Target: MIP18 family-like domain-containing protein, from Candidatus Woykebacteria: MTTAVTDTHVQRAISELQAVITERYPTATFDVTAGEDEPTAIHLRTTVDLDDPDEVLDLVIDRVLAFQVEQGIPVHVIPLRTPKRLAQLLKQTSAQQTPAALIGVDVQ
Starting design, a nanobody (VHH) numbered sequentially along the chain: EVQLVESGGGLVQAGESLRLSCAASGSTFGISYMGWYRQPPGKQREGVAAIASRGITVYAESVKGRFAISKANAKNTVYLQMNSLRPEDTAVYYCKVFQDGRSYWGQGTQVTVSS

In silico complex, binder last:
């Protein structure tokens, strides 16, 4: 398929996801990157000021899966905490351990 | 790390059924969704079905009504029931788990449907 058509479909998917997320979480910020494990995949890294950023994924998971499975658009939403909230959470964690889940926050 | 073990592939006649299984093990916490993809001979890998942790399911148009995805939460296992198989379903089938911002893939299991 042509590069222009592929870019348009991916851009629409990203714009739709951003619009839906921003409506519910107005302070969300976004960074679009290629997937580390799947170089052709597109990651919409979404930084929100929430204790549980997975709320963002729950909001859009039906759209994400439909893009991937029904339309063949390789987009993923990667919910992340703000750096400030991550720092607060790490101070509250007594063991000074950094579990894999916390290491993934705001890495890219 | 998440390790995925797939099973249930094989050679069948058109019209028959197969059930694929994929068990996730290792550091399995907070799996966001699981699914099945396939790579037909000489073609790009394509989505087949996915199931979110809360049970929402999605299917490729070519398999709707014939395939059913399900999961056993206690076992971190996803299943793909494939009914009314066609030669066009011949592919290597891959299990995918999305967890903590990363995709994990199984080794693939061959499904061959003869006419």
């Amino acid at each position: 398929m042509t590069t222009a058509v592929t870019d348009t479909h991916v851009q629409r998917a990203i714009s739709e996801l951003q619009a839906v997320i921003t409506e519910r979480y107005p302070t969300a910020t976004f960074d679009v990157t290629a997937g580390e494990d799947e170089p052709t995949a597109i990651h919409l890294r979404t930084t929100v000021d929430l204790d549980d950023p997975d709320e963002v994924l729950d909001l859009v998971i039906d759209r994400v899966l439909a893009f991937q499975v029904e339309q063949g658009i390789p987009v993923h939403v990667i919910p992340l905490r703000t750096p400030k909230r991550l720092a607060q959470l790490l101070k509250q964690t007594s063991a000074q351990q950094t579990p894999a889940a916390l290491i993934g926050v705001d890495v890219q | 790390e998440v390790q995925l073990v797939e099973s249930g592939g094989g050679l069948v006649q058109a019209g028959e059924s197969l059930r694929l299984s994929c068990a996730a093990s290792g550091s399995t916490f907070g799996i966001s969704y699981m699914g099945w993809y396939r790579q037909p001979p000489g073609k790009q890998r394509e989505g087949v079905a996915a199931i979110a942790s809360r049970g929402i399911t999605v299917y490729a148009e070519s398999v709707k009504g014939r395939f059913a995805i399900s999961k056993a939460n206690a076992k971190n296992t996803v299943y793909l029931q494939m009914n009314s198989l066609r030669p066009e379903d011949t592919a290597v089938y891959y299990c995918k788990v999305f967890q903590d911002g990363r995709s994990y893939w199984g080794q693939g299991t061959q499904v061959t449907v003869s006419s």
All structures and rankings here were computed, not measured, so binding in the laboratory could turn out differently from what the models predict.

The first candidate carried one substitution in CDR2 of the starting design, the first parent: Ile56 to Arg. It ranked lower, and the parent was kept. Ile56 had packed against the target's Asp62, a helix residue. Arg56 formed a salt bridge with that same aspartate, and the binder's Lys96, in CDR3, gained a hydrogen bond to target Gln68. The opposite charges were well matched, so the contacts alone do not explain the drop; possibly the new charge pair repaid less than the lost packing had been worth.

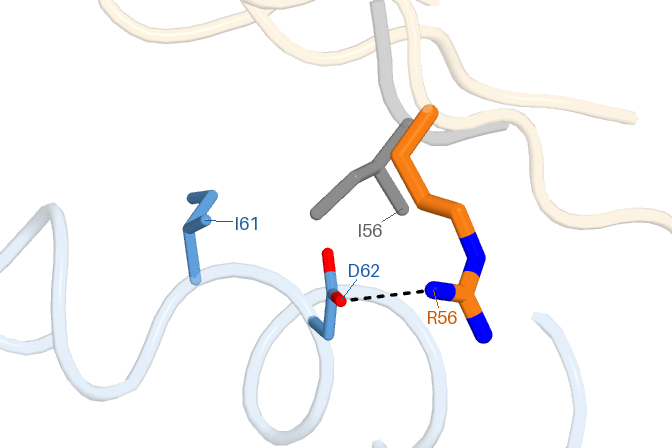
Close-up of Ile56 to Arg, with the old side chain in gray, the new one in orange and target residues Ile61 and Asp62 in blue. In every panel, a dashed line is a polar contact in that particular model; the description keeps to bonds found in a majority of the models.

The next candidate combined Ile56 to Tyr in CDR2 with Asp100 to Arg in CDR3. It ranked higher and became the new parent. Tyr56 kept the packing on target Asp62 and extended it to Leu65, which suits a large aromatic ring with a polar edge beside a mixed acidic and greasy patch. Asp100 had made no steady contact, and Arg100 came near the target's Arg81, a like charge that would not be expected to help. Elsewhere, Lys96 gained a hydrogen bond to Gln68 and Phe98 began packing on Leu57, while the backbone of Ser103 lost its hydrogen bond to Asp37. The two substitutions were not separated, so neither can be credited alone.

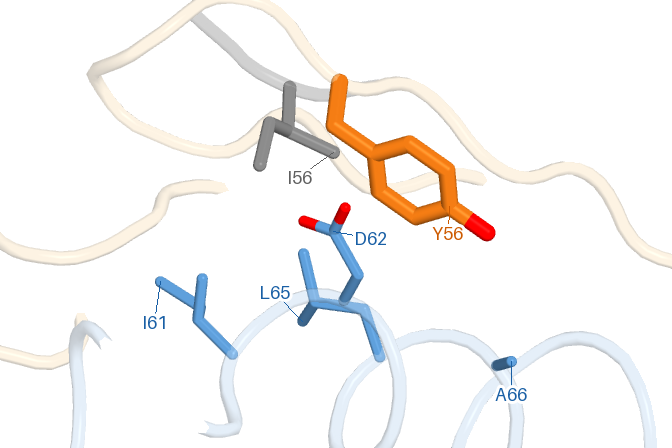
Close-up of Ile56 to Tyr, with target residues Ile61, Asp62, Leu65 and Ala66.

Tyr33 to Ile, in CDR1, came next. The candidate ranked level with the parent and was not carried forward. Tyr33 had packed on the target's Ile61 and Leu65 and hydrogen-bonded to Gln68. Ile33 kept the greasy packing but, having no polar group, could not keep the hydrogen bond. Other contacts were reshuffled: the binder's Tyr37 and Lys96 also let go of Gln68, and Lys96 left His76, while Lys96 gained a salt bridge with Glu38, Arg54 gained one with Asp58, and Phe98 packed on His43. These gains may have offset the losses.

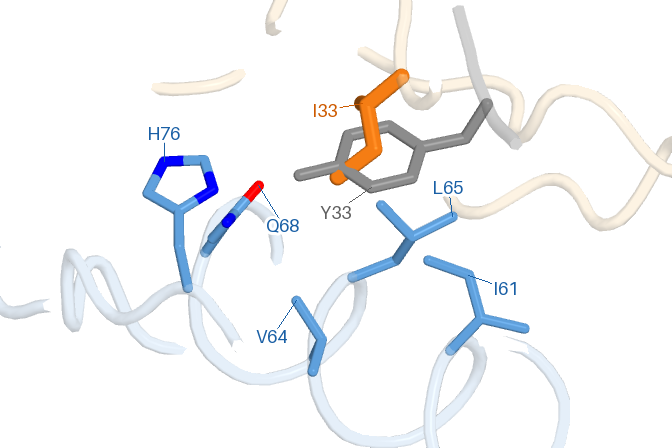
Close-up of Tyr33 to Ile, with target residues Ile61, Val64, Leu65, Gln68 and His76.

The same CDR1 position was changed again, Tyr33 to Asn, together with Tyr59 to Asp at the end of CDR2. This candidate also ranked about the same, and the parent stayed. Asn33 packed only on target Ile61, losing Leu65 and the hydrogen bond to Gln68. Residue 59 grazed Val69 and Glu70 both before and after. Lys96 lost its bond to Gln68, and Phe98 its packing on Leu57. With so much contact gone, a lower rank might have been expected; the contacts do not show what compensated.

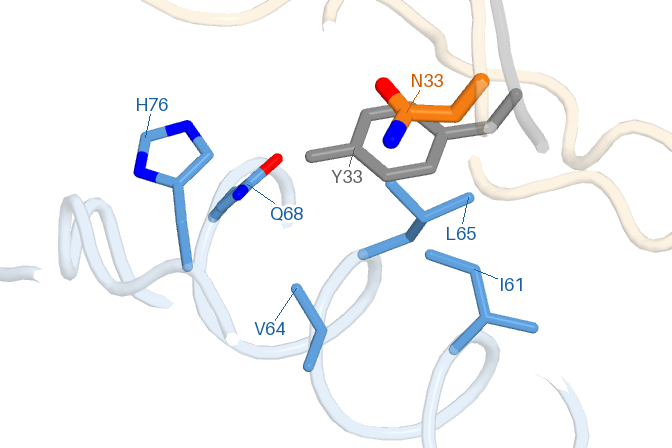
Close-up of Tyr33 to Asn, with target residues Ile61, Val64, Leu65, Gln68 and His76.

Arg54 to Ser, in CDR2, was then tried on its own. The candidate ranked higher and became the parent. In the parent it replaced, Arg54 had made no steady contact with the target, and Ser54 made none either. The starting design had paired Arg54 with target Asp58, but that salt bridge was already absent before this substitution. Nothing in the contacts accounts for the gain, though a small polar residue may simply sit more easily here than a long charged one with no partner.

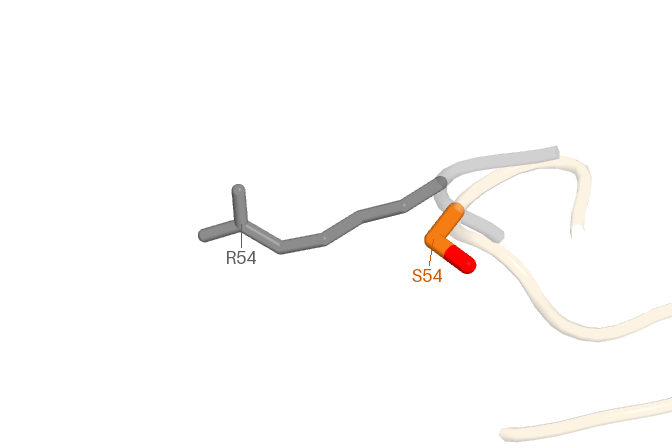
Close-up of Arg54 to Ser, where no target residue is close enough to be drawn.

The following candidate paired Thr57 to Lys in CDR2 with Arg100 to Gly in CDR3. Its rank was essentially unchanged, so the parent stayed. Residue 57 made no steady contact as either threonine or lysine. Arg100 had only brushed the target's Val105 and Asp106, and Gly100, without a side chain, reached nothing. This fits the idea that Arg100 had been contributing little, although a lysine effect in the opposite direction cannot be excluded.

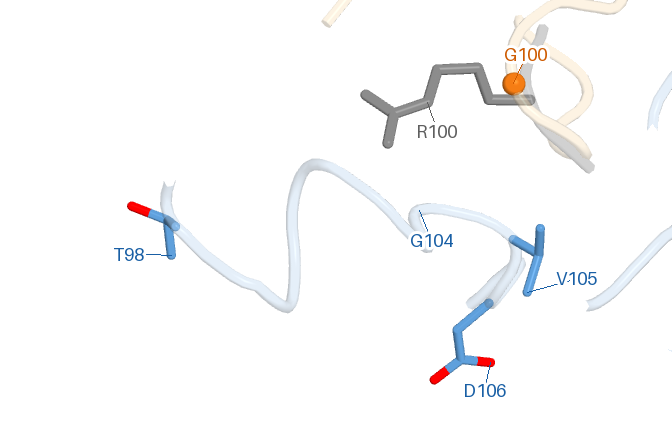
Close-up of Arg100 to Gly, with target residues Thr98, Gly104, Val105 and Asp106.

Two CDR3 substitutions came next, Arg100 to His and Ser103 to Thr. The candidate ranked higher and became the parent. Where Arg100 had touched Val105 and Asp106 only lightly, His100 formed a hydrogen bond to target Asp54, a helix residue. Position 103 stayed in loose contact with His76 throughout. Tyr33 also began packing on Gln68, adding to its hydrogen bond there. The new bond to Asp54 is a plausible source of the stronger modelled interaction, since histidine is polar and can pair with an acid, but the threonine was never tested apart from it.

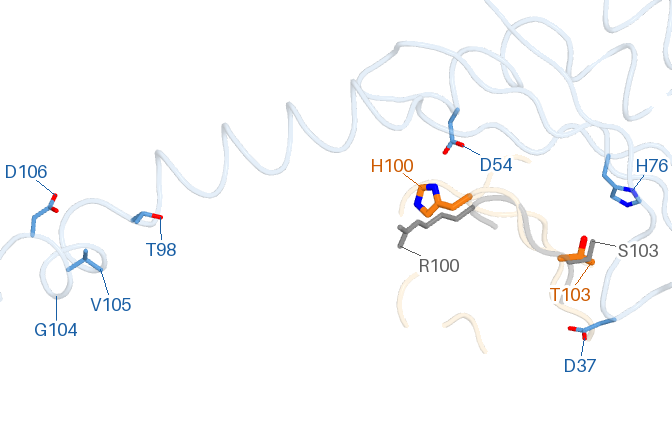
Close-up of Arg100 to His and Ser103 to Thr, with target residues Asp37, Asp54, His76, Thr98, Gly104, Val105 and Asp106.

Gly30 to Arg placed a charge in CDR1. The candidate ranked about equal to the parent, which was retained. Gly30 had only skimmed target Asp54, whereas Arg30 formed a salt bridge with Asp58. At the same time the neighboring Ser32 lost its packing on Leu57. The new charge pair and the lost packing may roughly have cancelled.

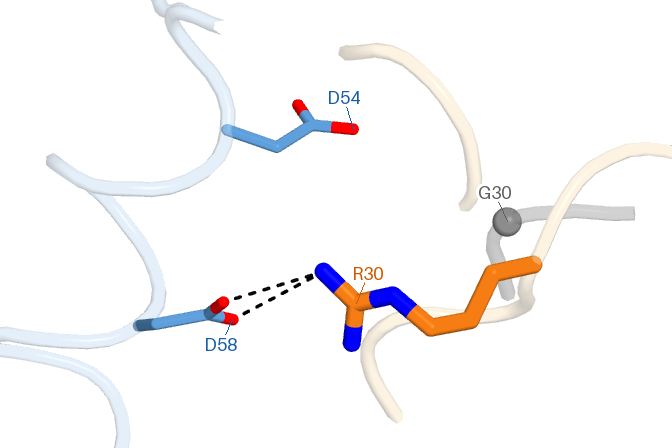
Close-up of Gly30 to Arg, with target residues Asp54 and Asp58.

Phe98 to Trp enlarged an aromatic side chain in CDR3. The candidate ranked lower, and the parent was kept. Phe98 had packed on the target's Leu57, His76 and Ile78, joining a helix to a strand. Trp98 held His76 and Ile78 but lost Leu57, and Ser32 lost Leu57 as well. The bulkier ring may fit this site less well, leaving the helix side less covered.

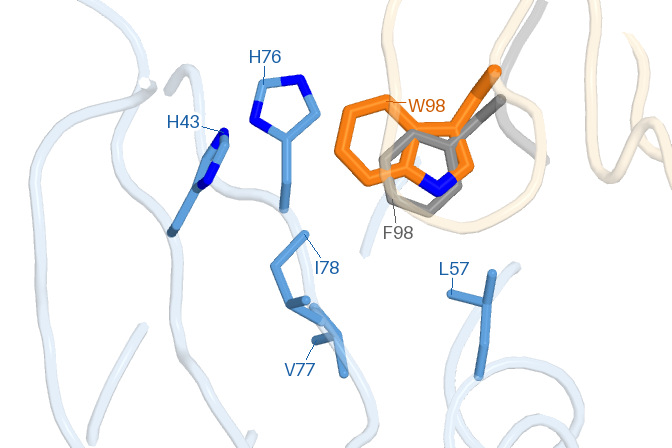
Close-up of Phe98 to Trp, with target residues His43, Leu57, His76, Val77 and Ile78.

The next candidate joined Tyr56 to Met in CDR2 with His100 to Tyr in CDR3. It ranked far lower and was not carried forward. Met56 still packed on target Asp62 and Leu65, as Tyr56 had. Tyr100 lost the hydrogen bond to Asp54 and made only passing contact with Asp54 and Val105. Ser32 also came away from Leu57, and Ala52 from Ile61. Losing the polar link to Asp54 may have contributed, but the drop belongs to the pair, not to either substitution by itself.

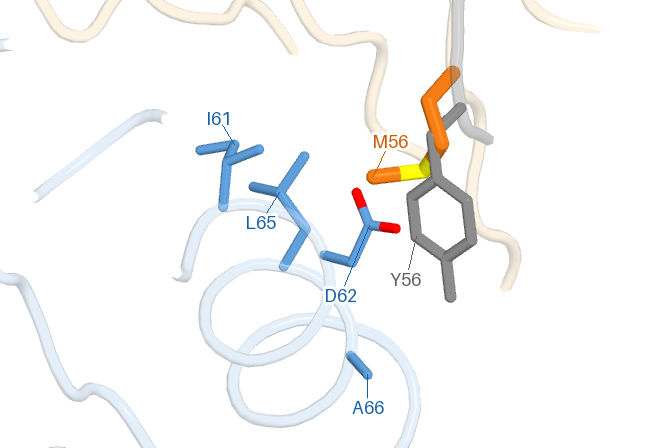
Close-up of Tyr56 to Met, with target residues Ile61, Asp62, Leu65 and Ala66.

Ala50 to Tyr in CDR2 was combined with Phe98 to Thr in CDR3. The candidate ranked far lower, and the parent stayed. Ala50 had packed on target Leu65, and Phe98 on Leu57, His76 and Ile78. The model did not settle on a trustworthy arrangement for the variant, so its new contacts cannot be read. A bulky ring replacing a small alanine and a small polar residue replacing a large aromatic one are both plausible causes, and they were not separated.

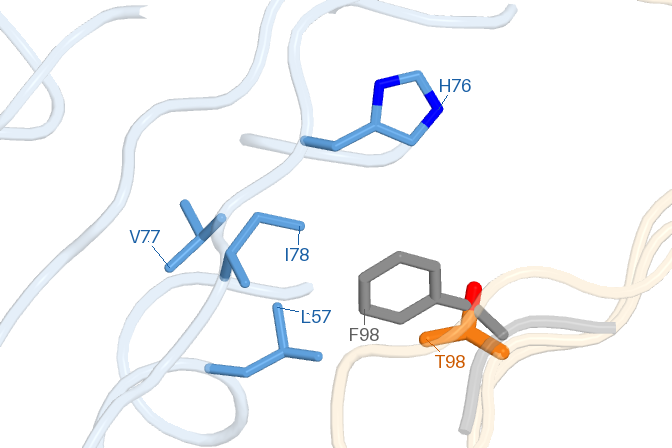
Close-up of Phe98 to Thr, with the variant laid onto the earlier design's pose and target residues Leu57, His76, Val77 and Ile78.

Tyr33 to Phe in CDR1 and Tyr59 to Phe in CDR2 were introduced together. The candidate ranked lower, leaving the parent in place. Phe33 kept the packing on target Ile61 and Leu65 but lost both the packing on Gln68 and the hydrogen bond to it. Residue 59 continued to graze Val69 and Glu70. The missing hydroxyl at position 33 is a likely contributor, although this pair alone cannot show it.

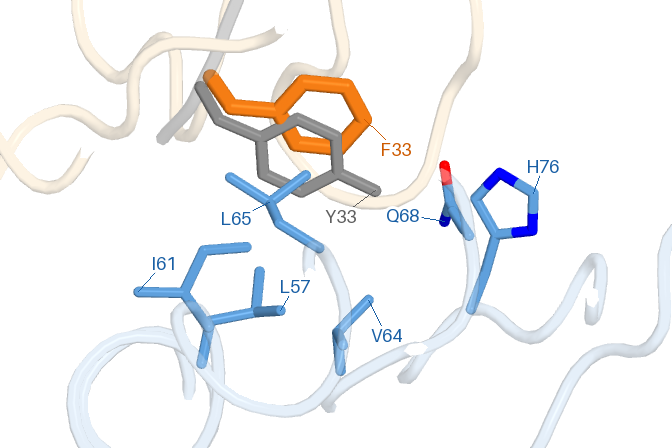
Close-up of Tyr33 to Phe, with target residues Leu57, Ile61, Val64, Leu65, Gln68 and His76.

Tyr56 to Met appeared again, now with Phe98 to Leu in CDR3. The candidate ranked far lower, and the parent was kept. Met56 again packed on target Asp62 and Leu65. Leu98 held Leu57 but lost His76 and Ile78. Ser32 moved its packing from Leu57 to Ile61, Tyr33 stopped packing on Gln68, and Ala52 lost Ile61. Leucine, smaller than phenylalanine and not aromatic, may cover the strand side poorly, but the shared change at position 56 prevents a firm assignment.

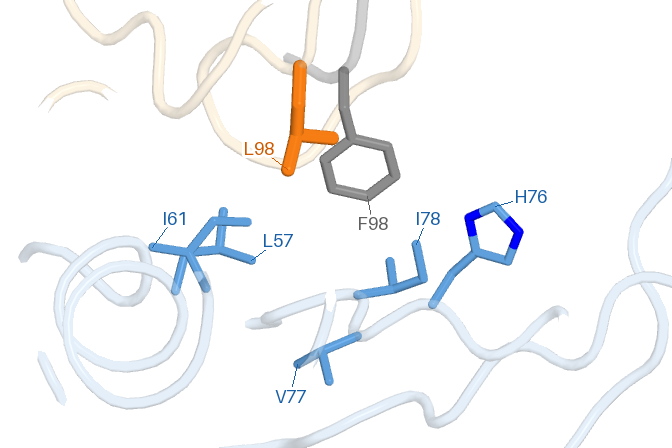
Close-up of Phe98 to Leu, with target residues Leu57, Ile61, His76, Val77 and Ile78.

Ile51 to Val trimmed a CDR2 side chain slightly. The candidate ranked about the same, and the parent remained. Both residues made only marginal contact with target Leu65, and Tyr33 lost its packing on Gln68 while keeping its hydrogen bond. So small a change in a greasy side chain at the edge of the contact might be expected to matter little.

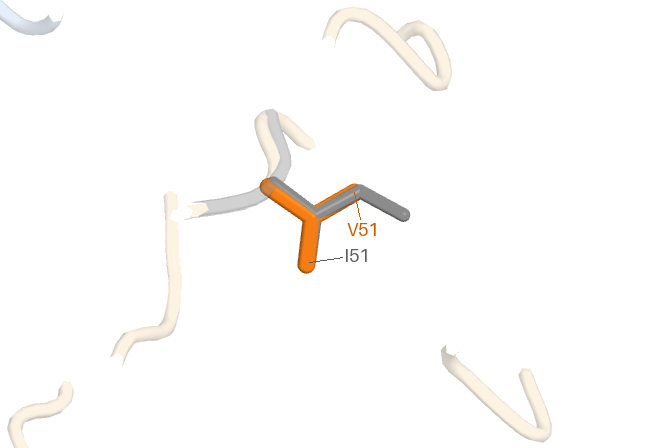
Close-up of Ile51 to Val, where no target residue is close enough to be drawn.

Phe98 to Leu returned alongside Gly101 to Leu, both in CDR3. The candidate ranked far lower and was set aside. Leu98 once more kept target Leu57 and lost His76 and Ile78. Gly101 had lightly touched Ile78 and Pro79, while Leu101 packed on Pro53, Leu57 and Pro79. The whole binding pose shifted, and Tyr33 lost all contact with Gln68. The extra greasy packing did not make up for these changes, perhaps because the added bulk at position 101 helped displace the loop; the two effects remain entangled.

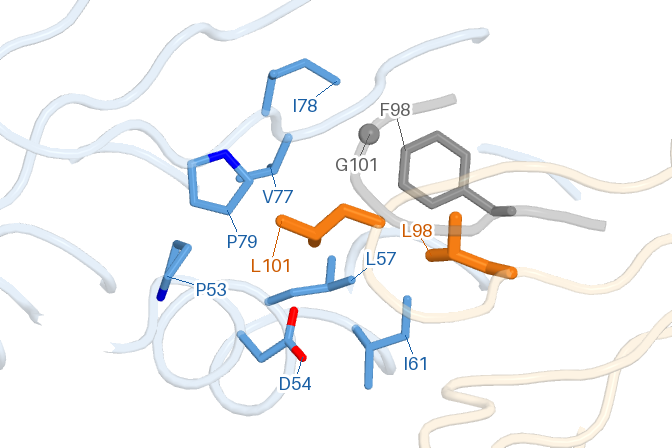
Close-up of Gly101 to Leu and Phe98 to Leu, with target residues Pro53, Asp54, Leu57, Ile61, Val77, Ile78 and Pro79.

Tyr33 to Phe was then made alone. The candidate ranked lower, and the parent was retained. As before, Phe33 packed on target Ile61 and Leu65 but lost its packing and hydrogen bond to Gln68. With no second substitution present, the modelled loss can be assigned to position 33, and the absent hydroxyl is the simplest explanation. In the earlier parent, isoleucine and asparagine had lost the same bond without a change in rank, so the value of tyrosine seems to depend on the surrounding design.

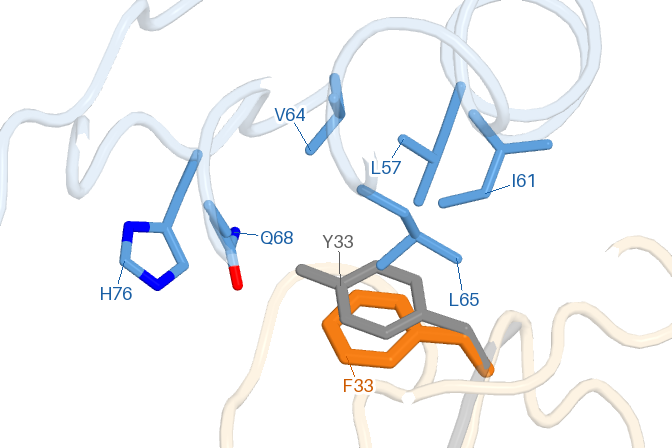
Close-up of Tyr33 to Phe, with target residues Leu57, Ile61, Val64, Leu65, Gln68 and His76.

The overall best was the candidate that introduced His100 and Thr103, which also carried Tyr56 and Ser54 from earlier steps. It ranked far higher than the starting design, and its interface was predicted with confidence.

Final design: EVQLVESGGGLVQAGESLRLSCAASGSTFGISYMGWYRQPPGKQREGVAAIASSGYTVYAESVKGRFAISKANAKNTVYLQMNSLRPEDTAVYYCKVFQHGRTYWGQGTQVTVSS

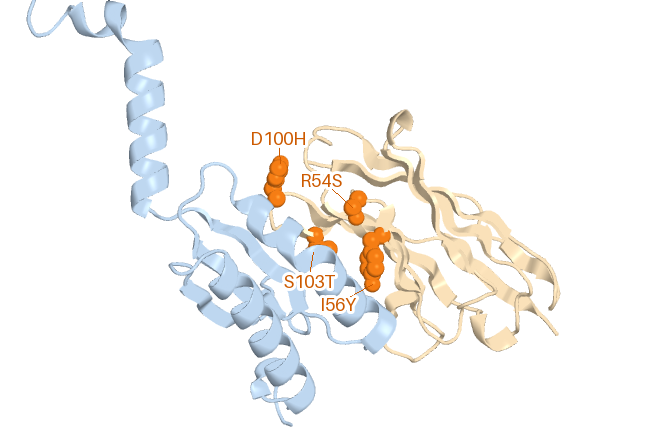
The whole final complex, with the target in pale blue, the binder in pale orange and the side chains that differ from the start as orange spheres.

The predictions favor a binder that covers the target's greasy helix face, around Leu57, Ile61 and Leu65, and also reaches its polar neighbors and the strand at His76 and Ile78. Position 98 carries much of this and appears to want phenylalanine: tryptophan alone ranked lower, and leucine and threonine ranked far lower, though only in combinations. Position 33 favors tyrosine in the final context, where it both packs and hydrogen-bonds to Gln68. At position 56, tyrosine came with a gain and methionine with large losses, always beside other substitutions, while arginine alone ranked lower than isoleucine. Histidine at position 100 is favored for its link to Asp54, with the same caution about paired changes.

Ala50, Ala52 and Val58 add small greasy contacts, Lys64 pairs with Glu70, and Lys96 hydrogen-bonds to Gln68 and His76; of these, only Ala50 was varied, and never alone. The predictions advise against trading aromatic packing for a lone charge at position 56, shrinking or enlarging Phe98, or adding bulk beside it at position 101. They also suggest that a new salt bridge is no guarantee of a stronger modelled interaction, as positions 30 and 56 showed, and that a residue without steady contacts, such as the one at position 54, can still affect the ranking.